Mutations of a minibinder against a barstar domain-containing protein

A surface that mixes exposed tryptophans with charged side chains poses a chemical problem: a binder must cover nonpolar rings without stranding nearby charges away from water or a partner. The target here, a barstar (barnase inhibitor) domain-containing protein from Brucellaceae, presents such a surface. All structures and binding effects described below are computed, not measured.

Target sequence: MLPVYEIDCTGIENPDDLWRRYLSAVPAQDPESFGYTLDSFWDAVQWQGPGWPGECELVFRNTEALAQLKTRGGQPFLDAFRRLVADTDLVTIRLA

Starting binder, 63 residues: MKLTPEELRAEYRRDMRAVFLFFFANYPGFSVEDPDAPGNEPYAVYEAIFDAAKAELDRRLAQ

Modelled complex:
Amino acid sequence: MLPVYEIDCTGIENPDDLWRRYLSAVPAQDPESFGYTLDSFWDAVQWQGPGWPGECELVFRNTEALAQLKTRGGQPFLDAFRRLVADTDLVTIRLA
Amino acid sequence: MKLTPEELRAEYRRDMRAVFLFFFANYPGFSVEDPDAPGNEPYAVYEAIFDAAKAELDRRLAQ
Repeated sequence: MLPVYEIDCTGIENPDDLWRRYLSAVPAQDPESFGYTLDSFWDAVQWQGPGWPGECELVFRNTEALAQLKTRGGQPFLDAFRRLVADTDLVTIRLA
Repeated sequence: MKLTPEELRAEYRRDMRAVFLFFFANYPGFSVEDPDAPGNEPYAVYEAIFDAAKAELDRRLAQ
């Protein structure tokens, strides 16, 4: 009976767009304090920091739209994202 | 006296969040985004702490 929230990645052109979509799709706690980074997302879903969606399943759809995004270090954003989602405990995260 | 499983998990999460935030505050290059980036050398230490803390939580829950 855990909620499932779907985040549609179609048309995303930068990581900030991804985080805006996330915050629009889930009932995030304290969303004004969310930092709009992968570090903030990890804090939110792994440690229940700002942006915490409650225990749930998150489904990111159409993630091919993220294929051109880069991390601050110039590496593929999707590689970093996939690494983090593999390690979460309270929230199940799927990339479709 | 003894913590319930839920209390053990809550303690673990609270403590590990404090560790995560400590790394963020004290190491300007620290990030989960690029573990191998120059300036993110502390990430390996953070990861080792995370792995050890999770193993200890699992050990305590098994008792």

Initially, binder helix 1 lies across target Asp39, Trp42, Asp43 and Trp47. The following loop reaches target Leu38, Asp39, Thr71, Arg72 and Arg83, and helix 2 meets the tryptophans. Each variant is made from, and compared with, the current lead, beginning with this design.

Variant 1 combines Val32Ile and Phe50Trp. In the binder loop, Val32 rests against target Leu38, Asp39, Trp42 and Leu84; in helix 2, Phe50 touches target Trp47. The predicted effect on binding is favorable, and both mutations are carried forward. Ile32 keeps most of the valine's contacts, while Trp50 spans target Trp42, Trp47 and Asp87. The broader ring plausibly covers more surface, although neither mutation can be credited separately.

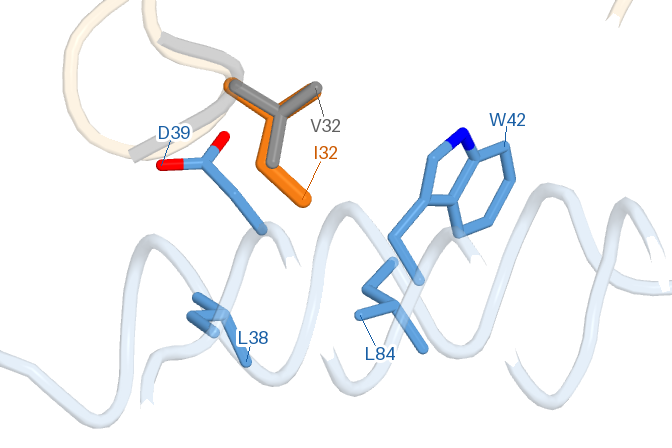
Val32Ile beside target Leu38, Asp39, Trp42 and Leu84, with the old side chain gray, the new one orange and target residues blue. The close-ups each come from a single predicted structure, whose polar contacts are dashed; the text follows the consensus of the predictions, so the two can differ.

Variant 2 combines Tyr12Phe, Asp34Glu and Tyr46His. Binder Tyr12 lies against target Trp47, Asp34 hydrogen-bonds to target Thr71, and Tyr46 now only grazes the target tryptophans. The expectation is that these mutations greatly weaken binding, and the current lead stays. Glu34 retains the hydrogen bond, but neither Phe12 nor His46 holds a stable contact, suggesting poorer coverage of the aromatic patch.

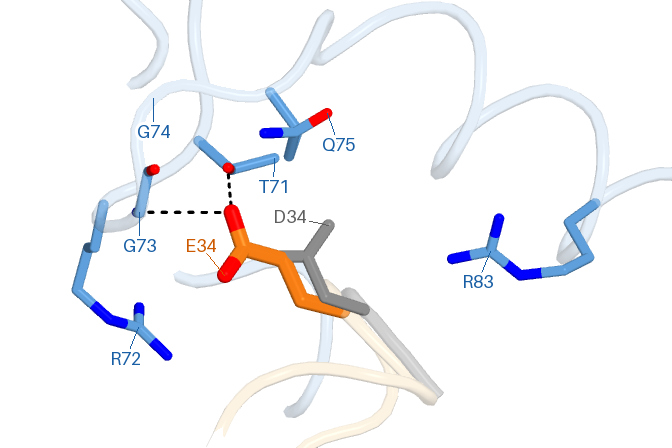
Asp34Glu with target Thr71, Arg72, Gly73, Gln75 and Arg83.

Variant 3 carries Arg17Lys, Ser31Thr and Asp34Ala. In helix 1, Arg17 forms a salt bridge with target Asp43; in the loop, Ser31 and Asp34 hydrogen-bond to target Asp39 and Thr71, respectively. Predicted affinity is sharply diminished versus the current lead, and the variant is dropped. The binder cannot be placed reliably, so disruption of these polar interactions is only a possible cause.

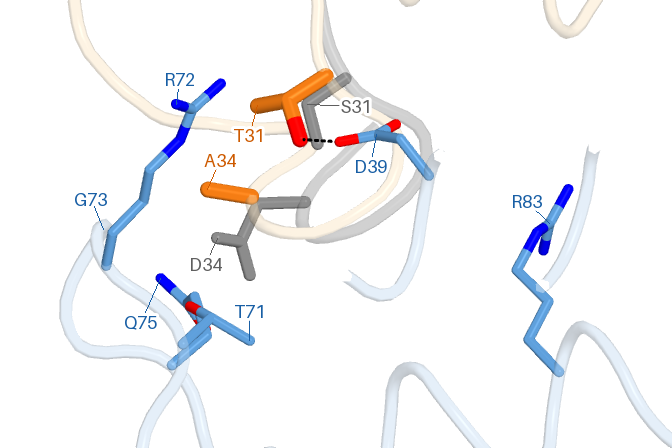
Asp34Ala and Ser31Thr with target Asp39, Thr71, Arg72 and Gln75.

Variant 4 introduces Arg17Tyr, Pro35Asp and Trp50Tyr. Binder Arg17 pairs with target Asp43, Pro35 leans on target Arg83, and Trp50 covers the target tryptophans. Relative to the current lead, it is predicted to bind far worse and is discarded. No dependable arrangement of the complex emerges, leaving no contacts to explain the result.

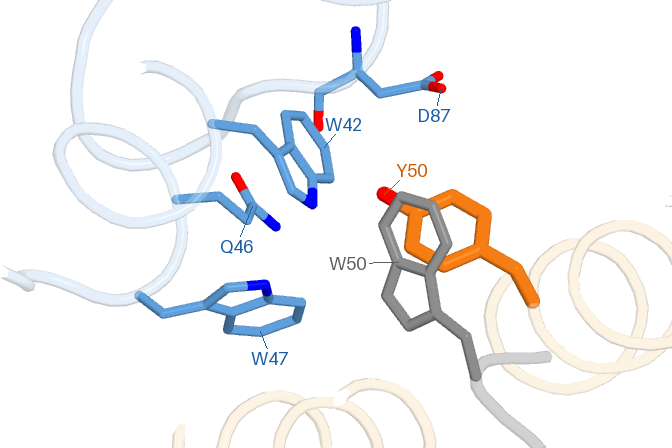
Trp50Tyr with target Trp42, Gln46, Trp47 and Asp87.

Variant 5 is Tyr46Phe alone, in helix 2, where the tyrosine brushes target Trp42 and Trp47. The modelled effect on binding is favorable, and this becomes the current lead. Phe46 settles against target Trp42. Since only a hydroxyl is removed, the likely explanation is that a wholly nonpolar ring fits here without the cost of stripping water from a polar group.

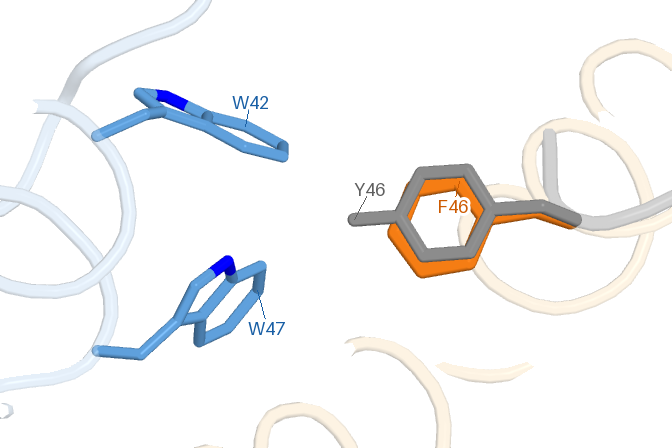
Tyr46Phe with target Trp42 and Trp47.

Variant 6 combines Ser31Ala, Glu33Gln and Phe46Tyr. Binder Ser31 hydrogen-bonds to target Asp39, Glu33 to the backbone of target Arg72, and Phe46 touches target Trp42. These mutations are expected to weaken binding greatly and are not kept. Gln33 gains hydrogen bonding to target Asp39, but Ala31 loses it, Tyr46 makes only glancing contact, and binder Ile32 leaves target Leu38. The restored tyrosine hydroxyl probably contributes, given variant 5.

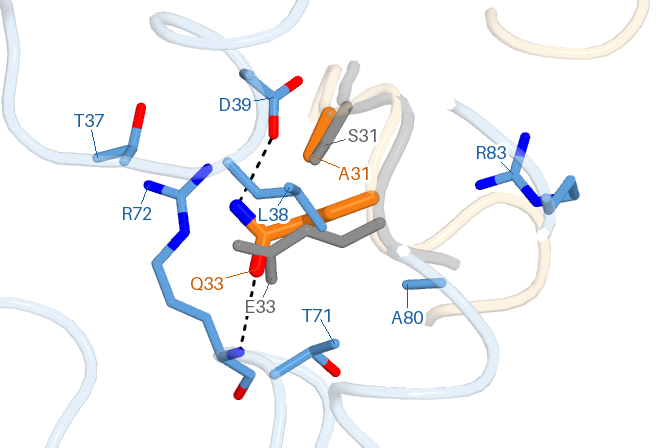
Glu33Gln and Ser31Ala with target Leu38, Asp39, Thr71, Arg72 and Arg83.

Variant 7 carries Val45Leu, Asp51Arg and Ala55Arg, all at helix 2 positions without persistent target contacts. Computed affinity is improved over the current lead, and all three mutations are carried forward. Arg51 forms a salt bridge with target Asp87, while Leu45 and Arg55 remain unengaged. Elsewhere, binder Arg13 gains a hydrogen bond to target Gln48, and the Ile32 backbone to target Arg83. Reversing a negative charge near a carboxylate is a plausible cause, though it is not isolated.

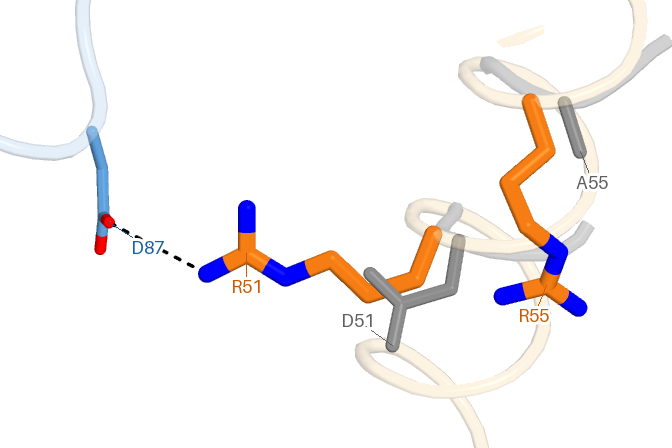
Asp51Arg and Ala55Arg with target Asp87.

Variant 8 is Ile32Met. This loop isoleucine sits among target Leu38, Asp39, Trp42 and Leu84. Relative to the current lead, the variant is predicted to bind worse, so isoleucine stays. Met32 preserves the backbone hydrogen bonds but loses target Leu38, and binder Phe46 loses its packing against target Trp42. A flexible, unbranched chain may fill this hollow less snugly.

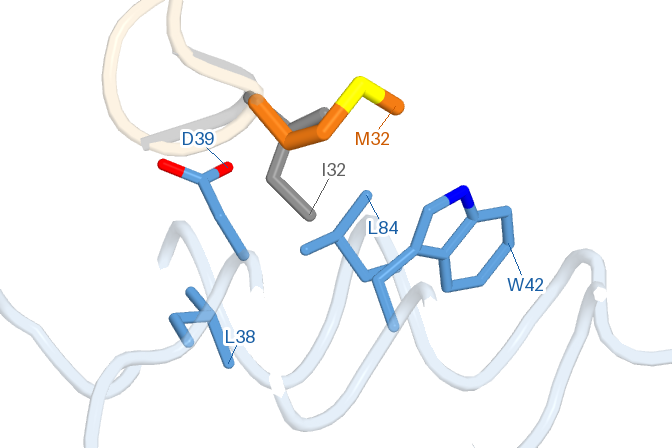
Ile32Met with target Leu38, Asp39, Trp42 and Leu84.

Variant 9 pairs Leu21Ile with Ile32Thr. In helix 1, Leu21 skims target Asp43, while Ile32 occupies the hollow just described. The predicted effect on binding is unfavorable, and neither is adopted. Ile21 remains peripheral. Thr32 hydrogen-bonds to target Asp39 but gives up target Leu38, Arg83 and Leu84, suggesting that a smaller, polar side chain does not make up for lost nonpolar packing.

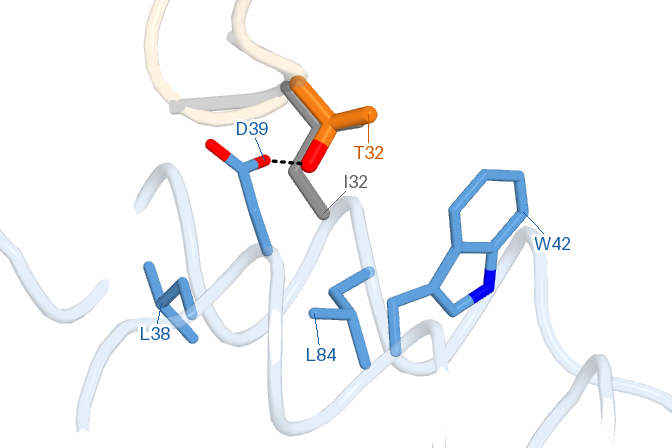
Ile32Thr with target Leu38, Asp39, Trp42 and Leu84.

Variant 10 combines Arg13His, Asp34Asn and Tyr43Arg. Binder Arg13 contacts target Trp47, Gln48 and Leu90; binder Asp34 contacts target Thr71, Gly73 and Gln75; and binder Tyr43 just reaches target Asp87. The expectation is much weaker binding, and the current lead stands. His13 hydrogen-bonds to target Asp89 instead of Gln48, Asn34 loses target Gln75, and Arg43 lies near target Arg83. Repulsion between these arginines may add to the lost packing.

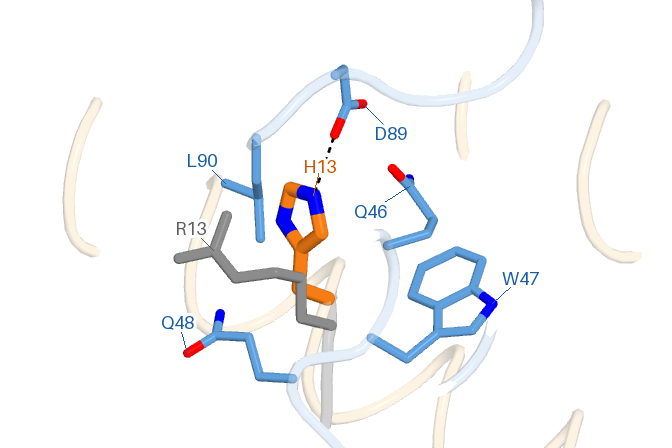
Arg13His with target Trp47, Gln48, Asp89 and Leu90.

Variant 11 pairs Phe20Lys with Trp50Tyr. From helix 1, Phe20 presses against target Trp42, Asp43 and Trp47, and Trp50 meets the same tryptophans from helix 2. Modelled affinity is greatly diminished versus the current lead, and the pair is dropped. Lys20 forms a salt bridge with target Asp43, while Tyr50 hydrogen-bonds to target Gln46 and Asp87 but loses target Trp42. The new polar interactions apparently cannot replace aromatic surface.

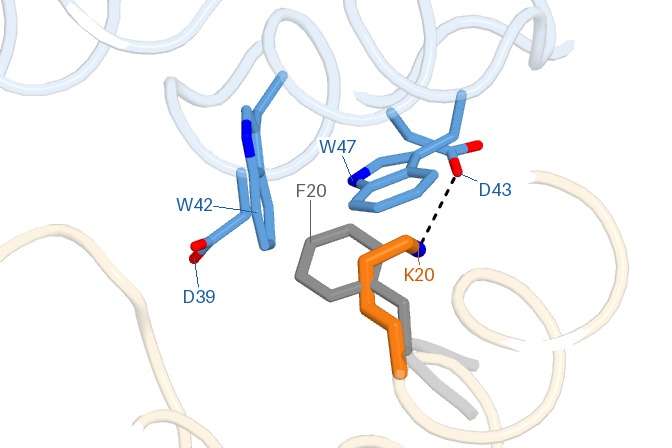
Phe20Lys with target Asp39, Trp42, Asp43 and Trp47.

Variant 12 introduces Glu33Asp, Asp34Ser and Trp50Asn. Binder Glu33 forms a salt bridge with target Arg72, Asp34 lies against target Thr71 and Gln75, and Trp50 covers the aromatic patch. Relative to the current lead, it is predicted to bind far worse and is set aside. Asp33 loses the salt bridge, Ser34 keeps hydrogen bonds without the packing, and Asn50 scarcely reaches target Trp47. The shorter side chains probably surrender too much contact, despite new salt bridges from binder Arg13 and Lys54 to target Asp89 and Asp87.

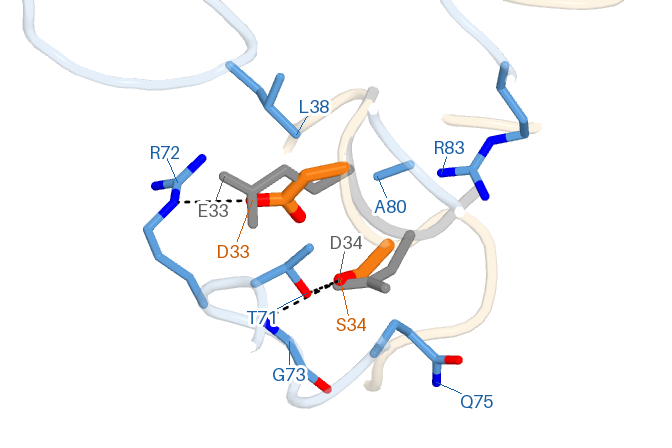
Glu33Asp and Asp34Ser with target Leu38, Thr71, Arg72, Gly73 and Gln75.

Variant 13 is Trp50Met alone, replacing the ring that spans target Trp42, Trp47 and Asp87. The computed effect on binding is strongly unfavorable, so tryptophan stays. Met50 retains only target Trp42, and binder Arg13 and Arg17 lose contacts with target Gln48 and Gly49. With position 50 isolated, the inference is that hydrophobicity alone is insufficient and that the broad, rigid indole matters.

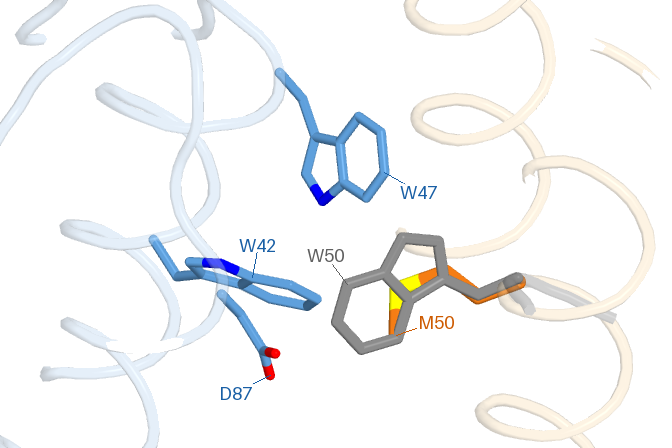
Trp50Met with target Trp42, Trp47 and Asp87.

Variant 14 is Leu21Met, at a helix 1 position in marginal contact with target Asp43. It is expected to leave binding about unchanged, and the current lead is kept. Met21 rests more fully against target Asp43, but nonpolar contact with a carboxylate at the interface edge presumably offers little.

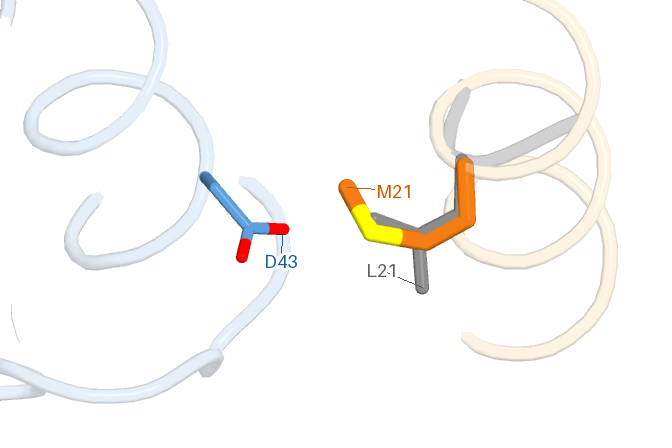
Leu21Met with target Asp43.

Variant 15 pairs Arg13Asn with Trp50Met. Both original residues lie against target Trp47, and Arg13 also engages target Gln48 and Leu90. Predicted affinity is sharply diminished versus the current lead, and neither mutation is retained. Asn13 only grazes its neighbors, and Met50 touches just target Trp47. Because Trp50Met alone carries a large predicted penalty, the cost of Arg13Asn is unresolved.

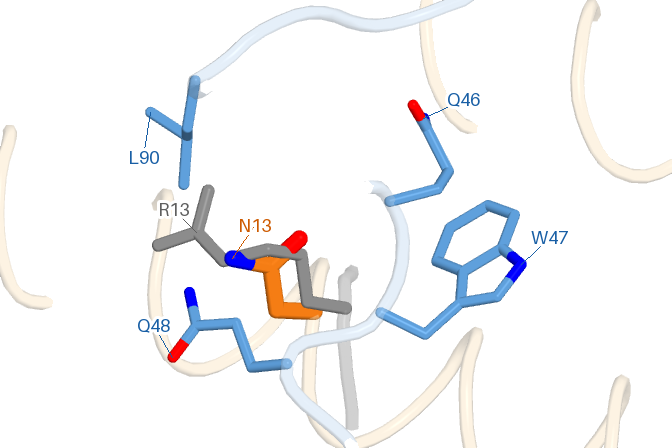
Arg13Asn with target Gln46, Trp47, Gln48 and Leu90.

Variant 16 combines Met16Tyr, Glu33Asn and Phe46Pro. Binder Met16 touches target Trp47, Glu33 pairs with target Arg72, and Phe46 meets target Trp42. Relative to the current lead, it is predicted to bind far worse and is discarded. The modelled placement is too uncertain to interpret. Proline may disrupt helix 2, but its effect cannot be separated from the others.

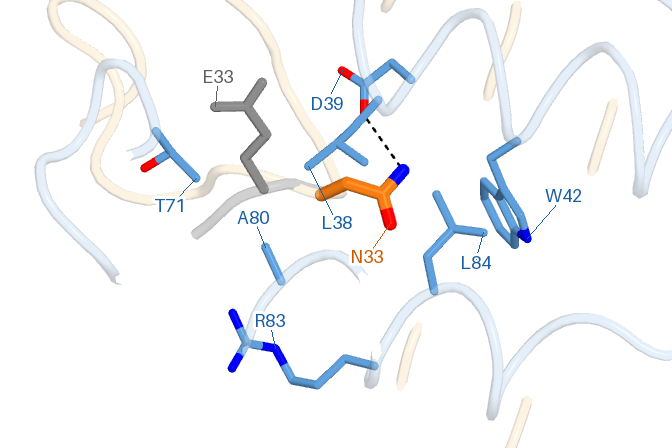
Glu33Asn with target Leu38, Asp39, Thr71 and Arg83.

The best design overall is variant 7, which carries Val32Ile, Val45Leu, Tyr46Phe, Phe50Trp, Asp51Arg and Ala55Arg. It is predicted to bind far better than the starting design, and its interface is modelled with confidence.

Final binder sequence: MKLTPEELRAEYRRDMRAVFLFFFANYPGFSIEDPDAPGNEPYALFEAIWRAAKRELDRRLAQ

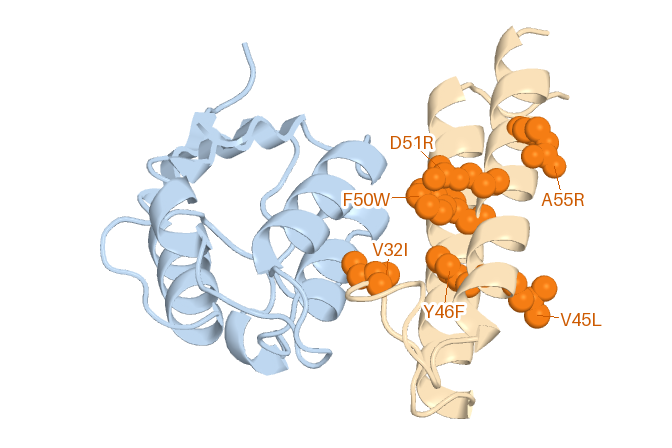
The whole final complex, with the target pale blue, the binder pale orange and side chains that differ from the start as orange spheres.

For this target, the predictions favor broad aromatic coverage of its Trp42 and Trp47. The clearest evidence, from single mutations, supports tryptophan over methionine at binder position 50, phenylalanine over tyrosine at 46, and branched isoleucine over methionine at 32. Binder Tyr12, Met16 and Phe20 complete the nonpolar face. Around it, the favored design matches charges: binder Arg17 with target Asp43, binder Glu33 with target Arg72, and binder Arg51 with target Asp87, alongside hydrogen bonds from binder Arg13, Ser31 and Asp34. These further roles are less certain, resting on contacts and combined mutations. The predictions argue against smaller side chains at binder position 50 and, more tentatively, against polar replacements at 20 or 32, shortening the acidic loop residues, proline within helix 2, and positive charge beside target Arg83. Above all, they favor keeping the nonpolar packing intact over trading it for extra hydrogen bonds or salt bridges.